The target is a DUF2508 family protein.

Target sequence: MKILLEKLEKLERAEELANRAEADYISEPENEEFEKIFDRAYQNEFAAYDDLAKYIVQITSGEIDEKAARKLIHTKRNELKSLLQA

Starting nanobody, numbered sequentially along the chain: QVKLEESGGGSVQAGGSLRLSCAASGHISNIYSMGWFRQVPGKEREGVARIRKAFGRPWYADSVRDRFTISQDNAKNTVYLQMNSLKLEDTAIYYCTLIAGKIPLPRPRYLVWGQGTQVTVSS

Predicted structure:
């Protein structure tokens, strides 16, 4: 549970940074620094998402496969957080 | 190749609501995200809301949080912006944006802007 919460928080921080970098990139797409920041933020967000999904597969002993884990993170985020409160 | 068509703009009194729509058409593949920017004439465009197709939750600018809701209809490649409790400062041209690129590619290479739809909030 502690590790799951840490990975979820890491993903949420990465999502916020990617959103801000994406907005900067969209507003000024010719700015090479904004593009580099967005590329890095996108990679970090994807890595955090992938890491969390693989951890869910591990802790459920494969009862939830990677595809189902990704769907859970995407569609049931609040339910996942509720489990961490208990 | 991809075209964005916004609709739903118009005039409304402060405290009112509007619902914007943005439909994507053309060769629609590998959409990373869709969302909304707005621009007051003479000012820079600013992000309003965005939603990712594959993962993540909706994002909102602080100025619209809890008043605006972005949603999507995946079957139609359409996103919606429900704007409630509208204020005078929400008056702007609202642009739909779309970023396409293959996941997990490190770079988006395809950014599309809609033509914009006017939202006017009056007292």
């Amino acid at each position: 549970m502690k590790i799951l919460l840490e990975k979820l928080e890491k993903l949420e921080r990465a999502e916020e940074l990617a959103n801000r970098a994406e907005a900067d990139y969209i507003s000024e797409p010719e700015n090479e620094e904004f593009e580099k920041i967005f590329d890095r933020a996108y990679q970090n967000e994807f890595a955090a998402y992938d890491d969390l999904a693989k951890y869910i597969v591990q802790i459920t002993s494969g009862e939830i496969d990677e595809k189902a884990a990704r769907k859970l993170i995407h569609t049931k985020r609040n339910e996942l957080k509720s489990l961490l409160q208990a | 190749q991809v075209k964005l068509e916004e609709s739903g703009g118009g005039s409304v009194q402060a405290g009112g609501s509007l619902r914007l729509s943005c439909a994507a058409s053309g060769h629609i593949s590998n959409i990373y995200s869709m969302g909304w920017f707005r621009q007051v004439p003479g000012k820079e465009r600013e992000g309003v809301a965005r939603i990712r197709k594959a993962f993540g939750r909706p994002w909102y600018a602080d100025s619209v949080r809890d008043r605006f809701t972005i949603s999507q209809d995946n079957a139609k490649n359409t996103v919606y912006l429900q704007m409630n409790s509208l204020k005078l400062e929400d008056t702007a041209i609202y642009y739909c944006t779309l970023i396409a690129g293959k996941i997990p590619l490190p770079r988006p290479r395809y950014l599309v802007w809609g033509q914009g739809t006017q939202v006017t909030v009056s007292s």

Every structure and outcome here comes from computational prediction, and none has been measured in the laboratory.

Q: What does Ala54 to Thr do in the binder's CDR2?

A: It is predicted to be harmless, with no clear gain. Ala54 only grazes target Tyr49 and His74, and Thr grazes just His74, so a modest enlargement seems to matter little here. The starting design remains the parent sequence, the one on which the next variant is built.

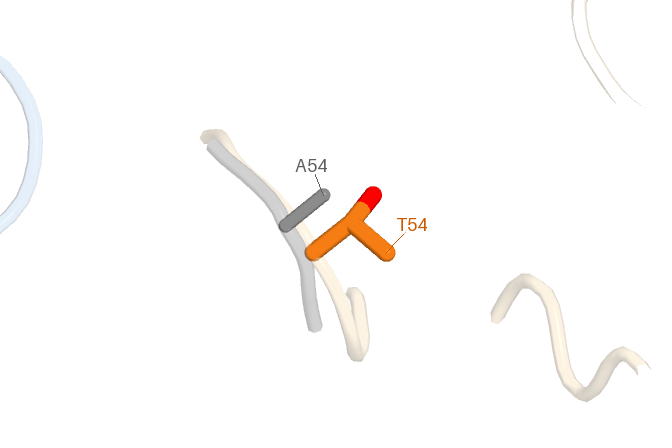
Ala54 to Thr, with the old side chain gray and the new one orange; target residues, blue in these close-ups, are too distant to appear. Only one of the repeated predictions is pictured each time, with dashes for its possible hydrogen bonds; the discussion ignores those that don't recur across predictions.

Q: How do Ser33 to Thr in CDR1, Phe55 to Met in CDR2 and Pro108 to Leu in CDR3 fare together?

A: The prediction is that they are very helpful. Thr33 keeps serine's hydrogen bond to target Glu22 and also nestles against that residue. Flexible Met55 retains phenylalanine's contacts with target Glu45, Phe46 and Tyr49 while reaching Tyr42. Binder position 108 has no stable contact before or after. A closer fit may explain the gain, though no substitution can be credited alone. All three enter the parent sequence.

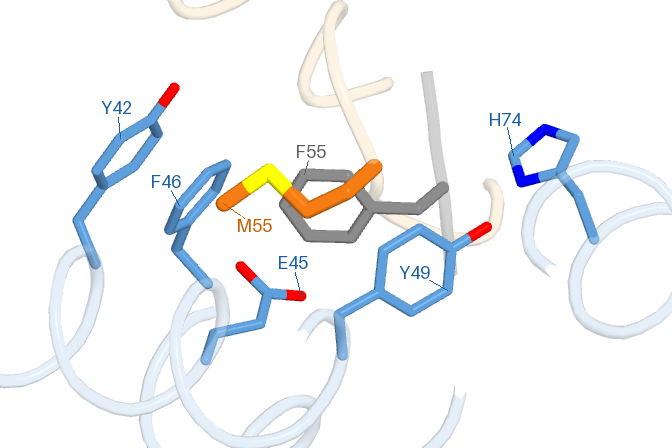
Phe55 to Met beside target Tyr42, Glu45, Phe46, Tyr49 and His74.

Q: What about Tyr32 to Trp in CDR1, Trp59 to Ile in CDR2 and Tyr110 to Trp in CDR3?

A: This set is predicted to be harmful and is dropped. Binder positions 32 and 59 still meet target Tyr42 and Asn19, respectively, while 110 loses its faint touch on target Tyr25. The binder shifts, and its Met55 leaves target Tyr42. Which substitution is responsible is unclear.

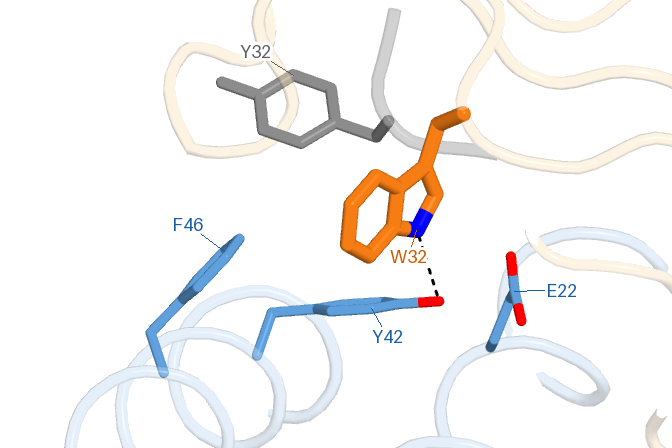
Tyr32 to Trp near target Glu22, Tyr42 and Phe46.

Q: What happens with Ile103 to Pro in CDR3?

A: A harmful effect is predicted, so Ile stays. Neither residue holds a steady contact with the target, leaving the interface no direct explanation to offer. Proline restricts the backbone and may alter the loop's shape.

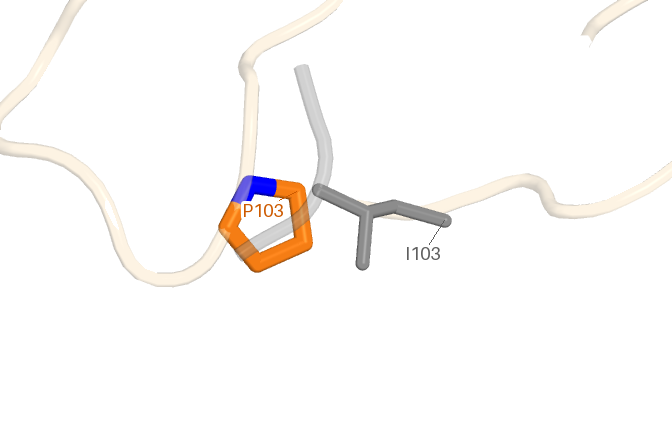
Ile103 to Pro, with no target residue near enough to draw.

Q: What comes of Thr33 to Asp in CDR1, Arg50 to Leu in CDR2 and Arg109 to Tyr in CDR3?

A: The combination is predicted to be very harmful and is discarded. No reliable binding arrangement emerges. In the parent sequence, Thr33 hydrogen-bonds to target Glu22, Arg50 forms a salt bridge with it, and Arg109 pairs with target Glu35 and Asp39. Removing positive charges while placing an acid beside Glu22 plausibly hurts, but these effects cannot be separated.

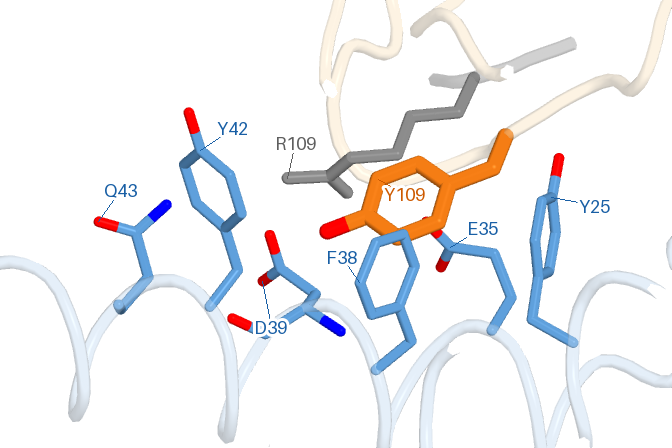
Arg109 to Tyr, overlaid on the parent sequence's pose, with target Tyr25, Glu35, Phe38, Asp39, Tyr42 and Gln43.

Q: What does Arg50 to Lys do in CDR2?

A: This substitution is predicted to be very harmful, and Arg stays. Like Arg, Lys forms a salt bridge with target Glu22 and hydrogen-bonds to Asn19, though Arg bonds to that residue's backbone. Elsewhere, binder Arg52, Met55 and Arg109 lose contacts with target Ala18, Tyr42 and the Tyr25 backbone, respectively. Charge alone seems insufficient: arginine's reach and flat tip may help seat the binder.

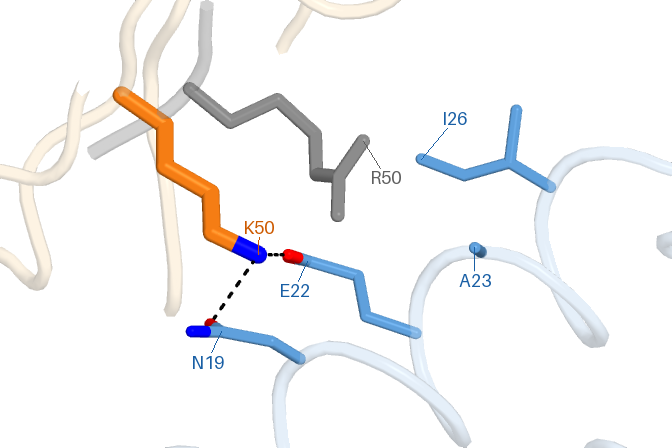
Arg50 to Lys among target Asn19, Glu22, Ala23 and Ile26.

Q: How does Arg57 to Asn in CDR2 turn out?

A: It is harmful in the prediction and is not kept. Asn removes a close approach between like charges, binder Arg57 and target Arg77, and it hydrogen-bonds to target Glu45 and meets Tyr49 and His74. However, binder Thr33 loses its snug fit with target Glu22, and binder Arg52 loses contacts with target Ala18 and Asn19. Those losses may outweigh the local gain.

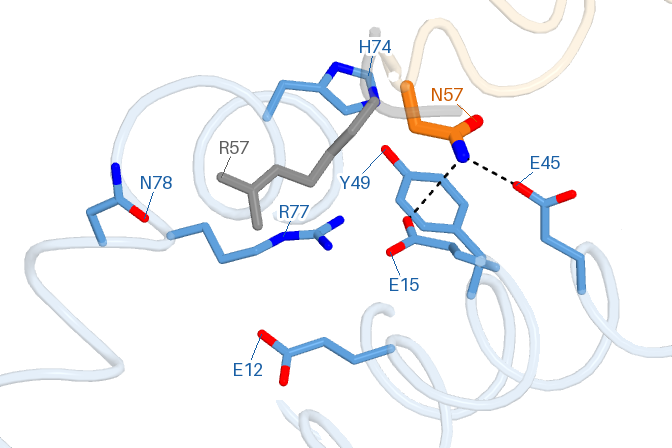
Arg57 to Asn with nearby target residues, including Glu45, Tyr49, His74 and Arg77.

Q: What if Arg57 to His in CDR2 joins Ile99 to Phe and Arg109 to Leu in CDR3?

A: Together they are predicted to be very harmful, so the parent sequence stands. The complex is too uncertain to read new contacts from. Binder Ile99 normally sits among target Glu22, Tyr25, Ile26 and Phe38, where a ring might not fit. The arginines, previously beside target Arg77 and the Glu35 and Asp39 pair, also vanish, so the cause remains open.

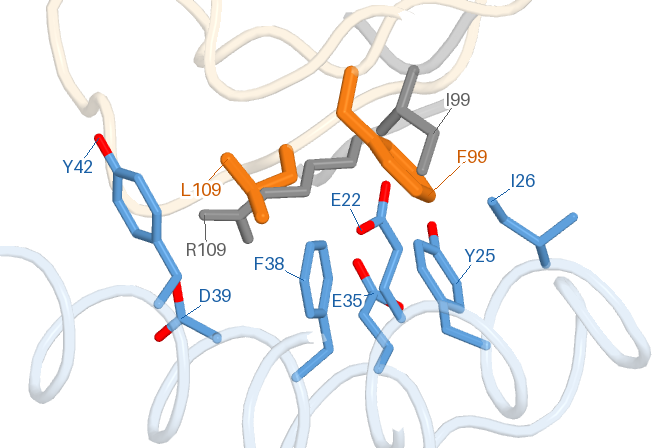
Arg109 to Leu and Ile99 to Phe near target Glu22, Tyr25, Ile26, Glu35, Phe38 and Asp39.

Q: What follows from Tyr32 to Leu in CDR1, Gly56 to Val in CDR2 and Ile99 to Phe in CDR3?

A: The predicted effect is very harmful, and none is retained. Again the binder has no dependable placement. Leu removes the ring resting on target Tyr42, while Val adds bulk where Gly brushes target Glu45 and His74. Phe99 recurs from the previous variant, which makes it a suspect without isolating it.

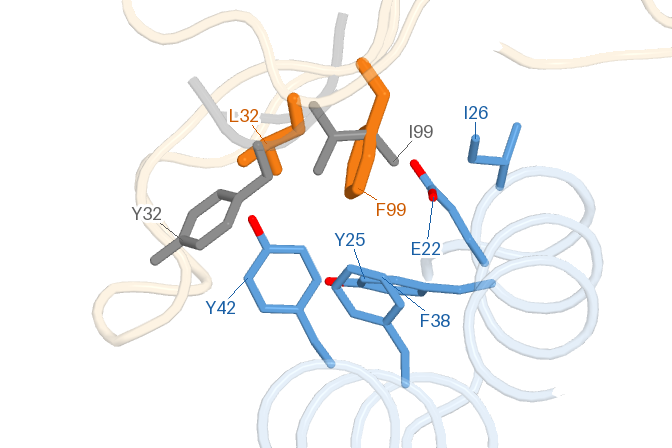
Ile99 to Phe and Tyr32 to Leu near target Glu22, Tyr25, Ile26, Phe38 and Tyr42.

Q: What does Arg52 to Asn do in CDR2?

A: On its own, it is predicted to be very harmful and is rejected. Arg52 lies against target Ala18 and Tyr42, hydrogen-bonds to Asn19, and forms salt bridges with Glu22 and Glu45. With Asn, no credible complex appears, perhaps because so short a side chain cannot fill this space.

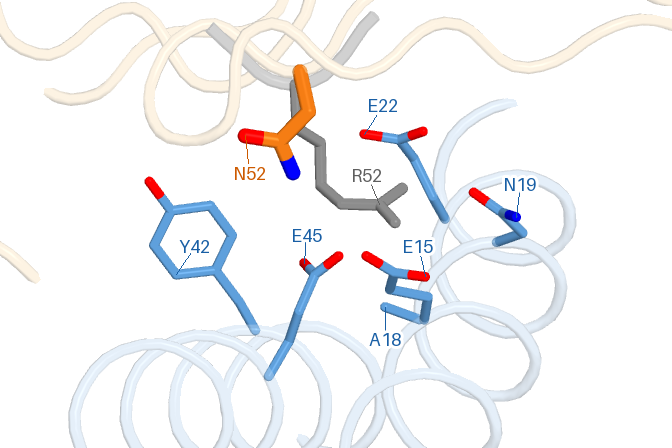
Arg52 to Asn, overlaid on the parent sequence's pose, with target Glu15, Ala18, Asn19, Glu22, Tyr42 and Glu45.

Q: And Ala54 to Ile in CDR2?

A: Ile is predicted to be very harmful, so Ala remains. Ala now skims target Tyr42, whereas Ile presses against Phe46. Meanwhile, binder Arg52 loses target Ala18 and binder Arg109 loses target Phe38. Since Thr was tolerated in the starting design, the larger Ile may exceed the room available.

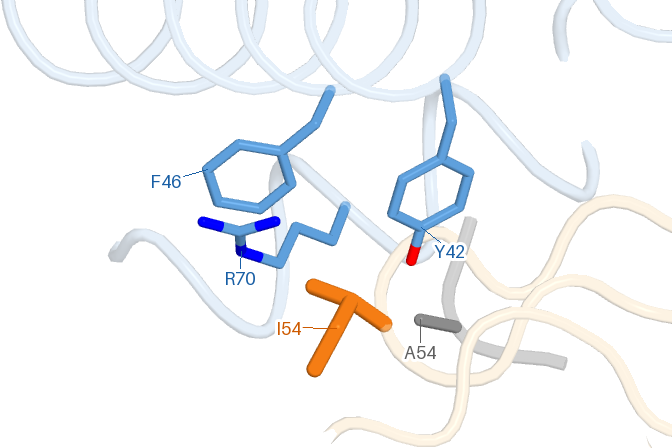
Ala54 to Ile beside target Tyr42, Phe46 and Arg70.

Q: How does Leu111 to Trp in CDR3 fare?

A: A very harmful result is predicted, and Leu is retained. Leu111 fits against target Ile26 and Pro29, but the Trp variant cannot be placed with confidence. The broad indole is probably too large for this hydrophobic spot.

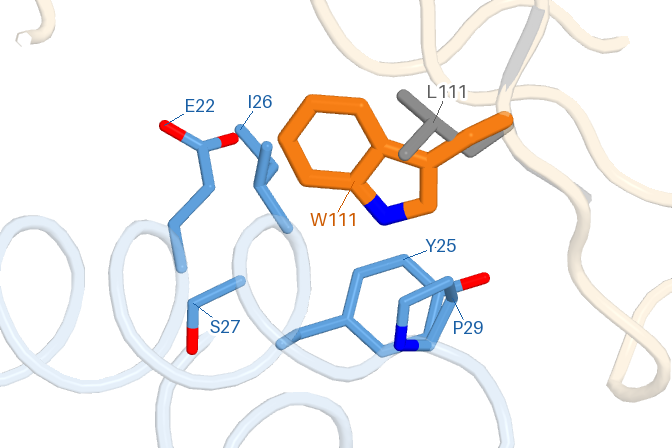
Leu111 to Trp, overlaid on the parent sequence's pose, with target Glu22, Tyr25, Ile26, Ser27 and Pro29.

Q: What does Arg109 to Leu in CDR3 do by itself?

A: It is predicted to be helpful and joins the parent sequence. The salt bridges to target Glu35 and Asp39 disappear, but Leu lies against both residues, Tyr25 and Phe38. The backbone hydrogen bond moves from target Tyr25 to Glu35, and binder Tyr32 gains contacts with target Phe38 and Asp39. A compact hydrophobic side chain seems to suit this partly aromatic patch. The earlier variant containing Leu109 therefore probably suffered from its other substitutions.

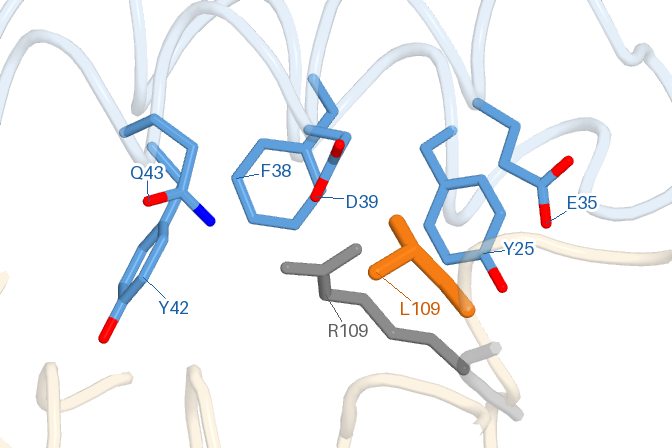
Arg109 to Leu among target Tyr25, Glu35, Phe38, Asp39, Tyr42 and Gln43.

Q: What about Arg52 to Phe in CDR2?

A: The prediction finds this helpful, and Phe enters the parent sequence. Although the salt bridges to target Glu22 and Glu45 are lost, the ring rests against Ala18, Asn19, Glu22 and Tyr42. Binder Tyr32, Lys53 and Ala54 gain backbone hydrogen bonds with target Tyr42, and binder Arg57 is no longer close to target Arg77. Set beside the Asn result, this suggests that filling the space matters more than charge.

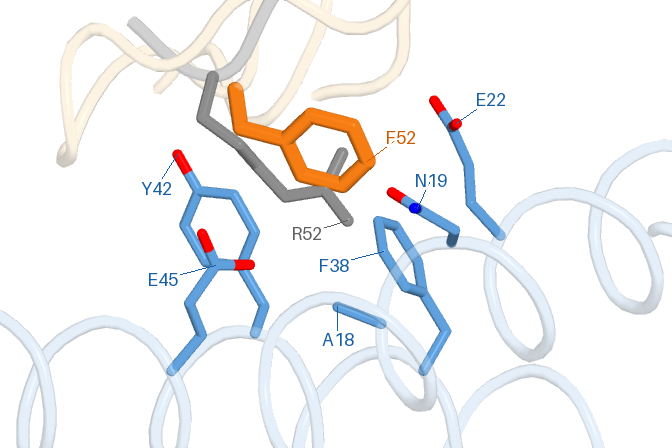
Arg52 to Phe among target Ala18, Asn19, Glu22, Phe38, Tyr42 and Glu45.

Q: What happens with Gly56 to Glu in CDR2?

A: This is predicted to be harmless but brings no benefit, so Gly stays. Gly brushes target His74, and Glu only lightly meets His74 and Tyr49. The added charge apparently finds no firm partner.

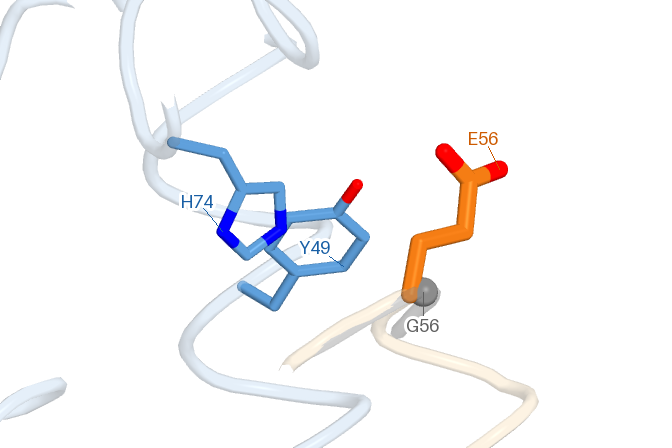
Gly56 to Glu near target Tyr49 and His74.

Q: What does Tyr110 to Arg do in CDR3?

A: Its predicted effect is neutral, leaving the parent sequence unchanged. Both side chains merely skim target Tyr25, suggesting that this position contributes little directly.

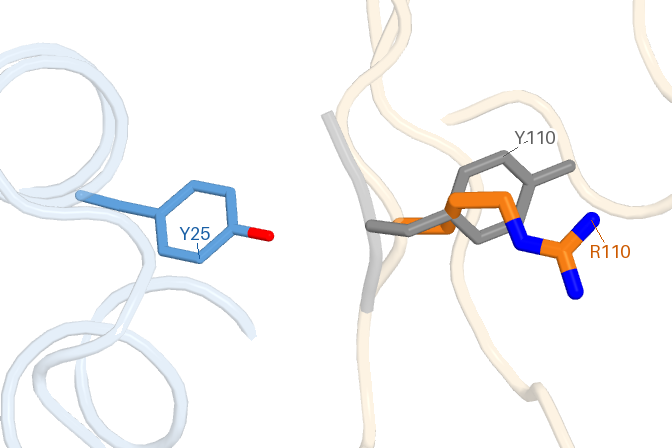
Tyr110 to Arg beside target Tyr25.

The best design overall carries Ser33 to Thr, Arg52 to Phe, Phe55 to Met, Pro108 to Leu and Arg109 to Leu. It is predicted to be far better than the starting nanobody, with a confidently modelled interface.

Final sequence: QVKLEESGGGSVQAGGSLRLSCAASGHISNIYTMGWFRQVPGKEREGVARIFKAMGRPWYADSVRDRFTISQDNAKNTVYLQMNSLKLEDTAIYYCTLIAGKIPLPRLLYLVWGQGTQVTVSS

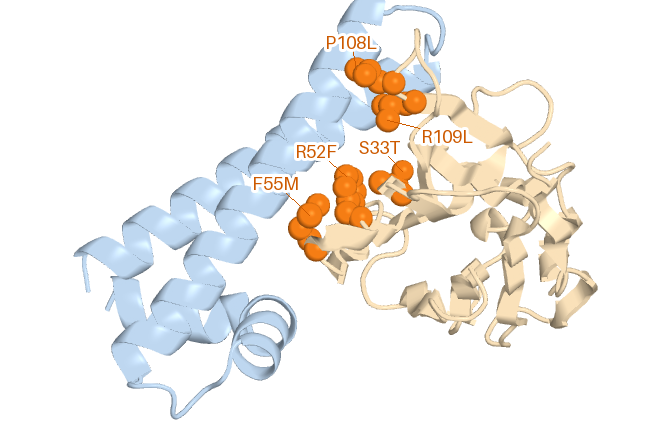
The final complex, with the target pale blue, the binder pale orange and the side chains that differ from the start as orange spheres.

The predictions favor a binder that combines a precise polar anchor with well-sized hydrophobic contacts. At target Glu22, they favor a salt bridge from binder Arg50, which Lys does not replace, alongside a hydroxyl at binder position 33. Binder Arg57 is also worth keeping, and in the final model it pairs with target Glu15 and Glu45.

Around target Tyr42, the favored binder residues are aromatic Tyr32 and Phe52, small Ala54, and Met55, which extends to target Phe46 and Tyr49. The patch formed by target Tyr25, Ile26, Pro29 and Phe38 suits aliphatic Ile99, Leu109 and Leu111, with framework Phe37 and Trp113 also covering target Ile26. Binder positions 56 and 110 appear more permissive.

The predictions argue against Asn at binder position 52 or 57, Ile at 54, Pro at 103, Trp at 111 and, less certainly, Phe at 99. Although this target surface is acidic, at binder positions 52 and 109 they favor a close hydrophobic fit over salt bridges.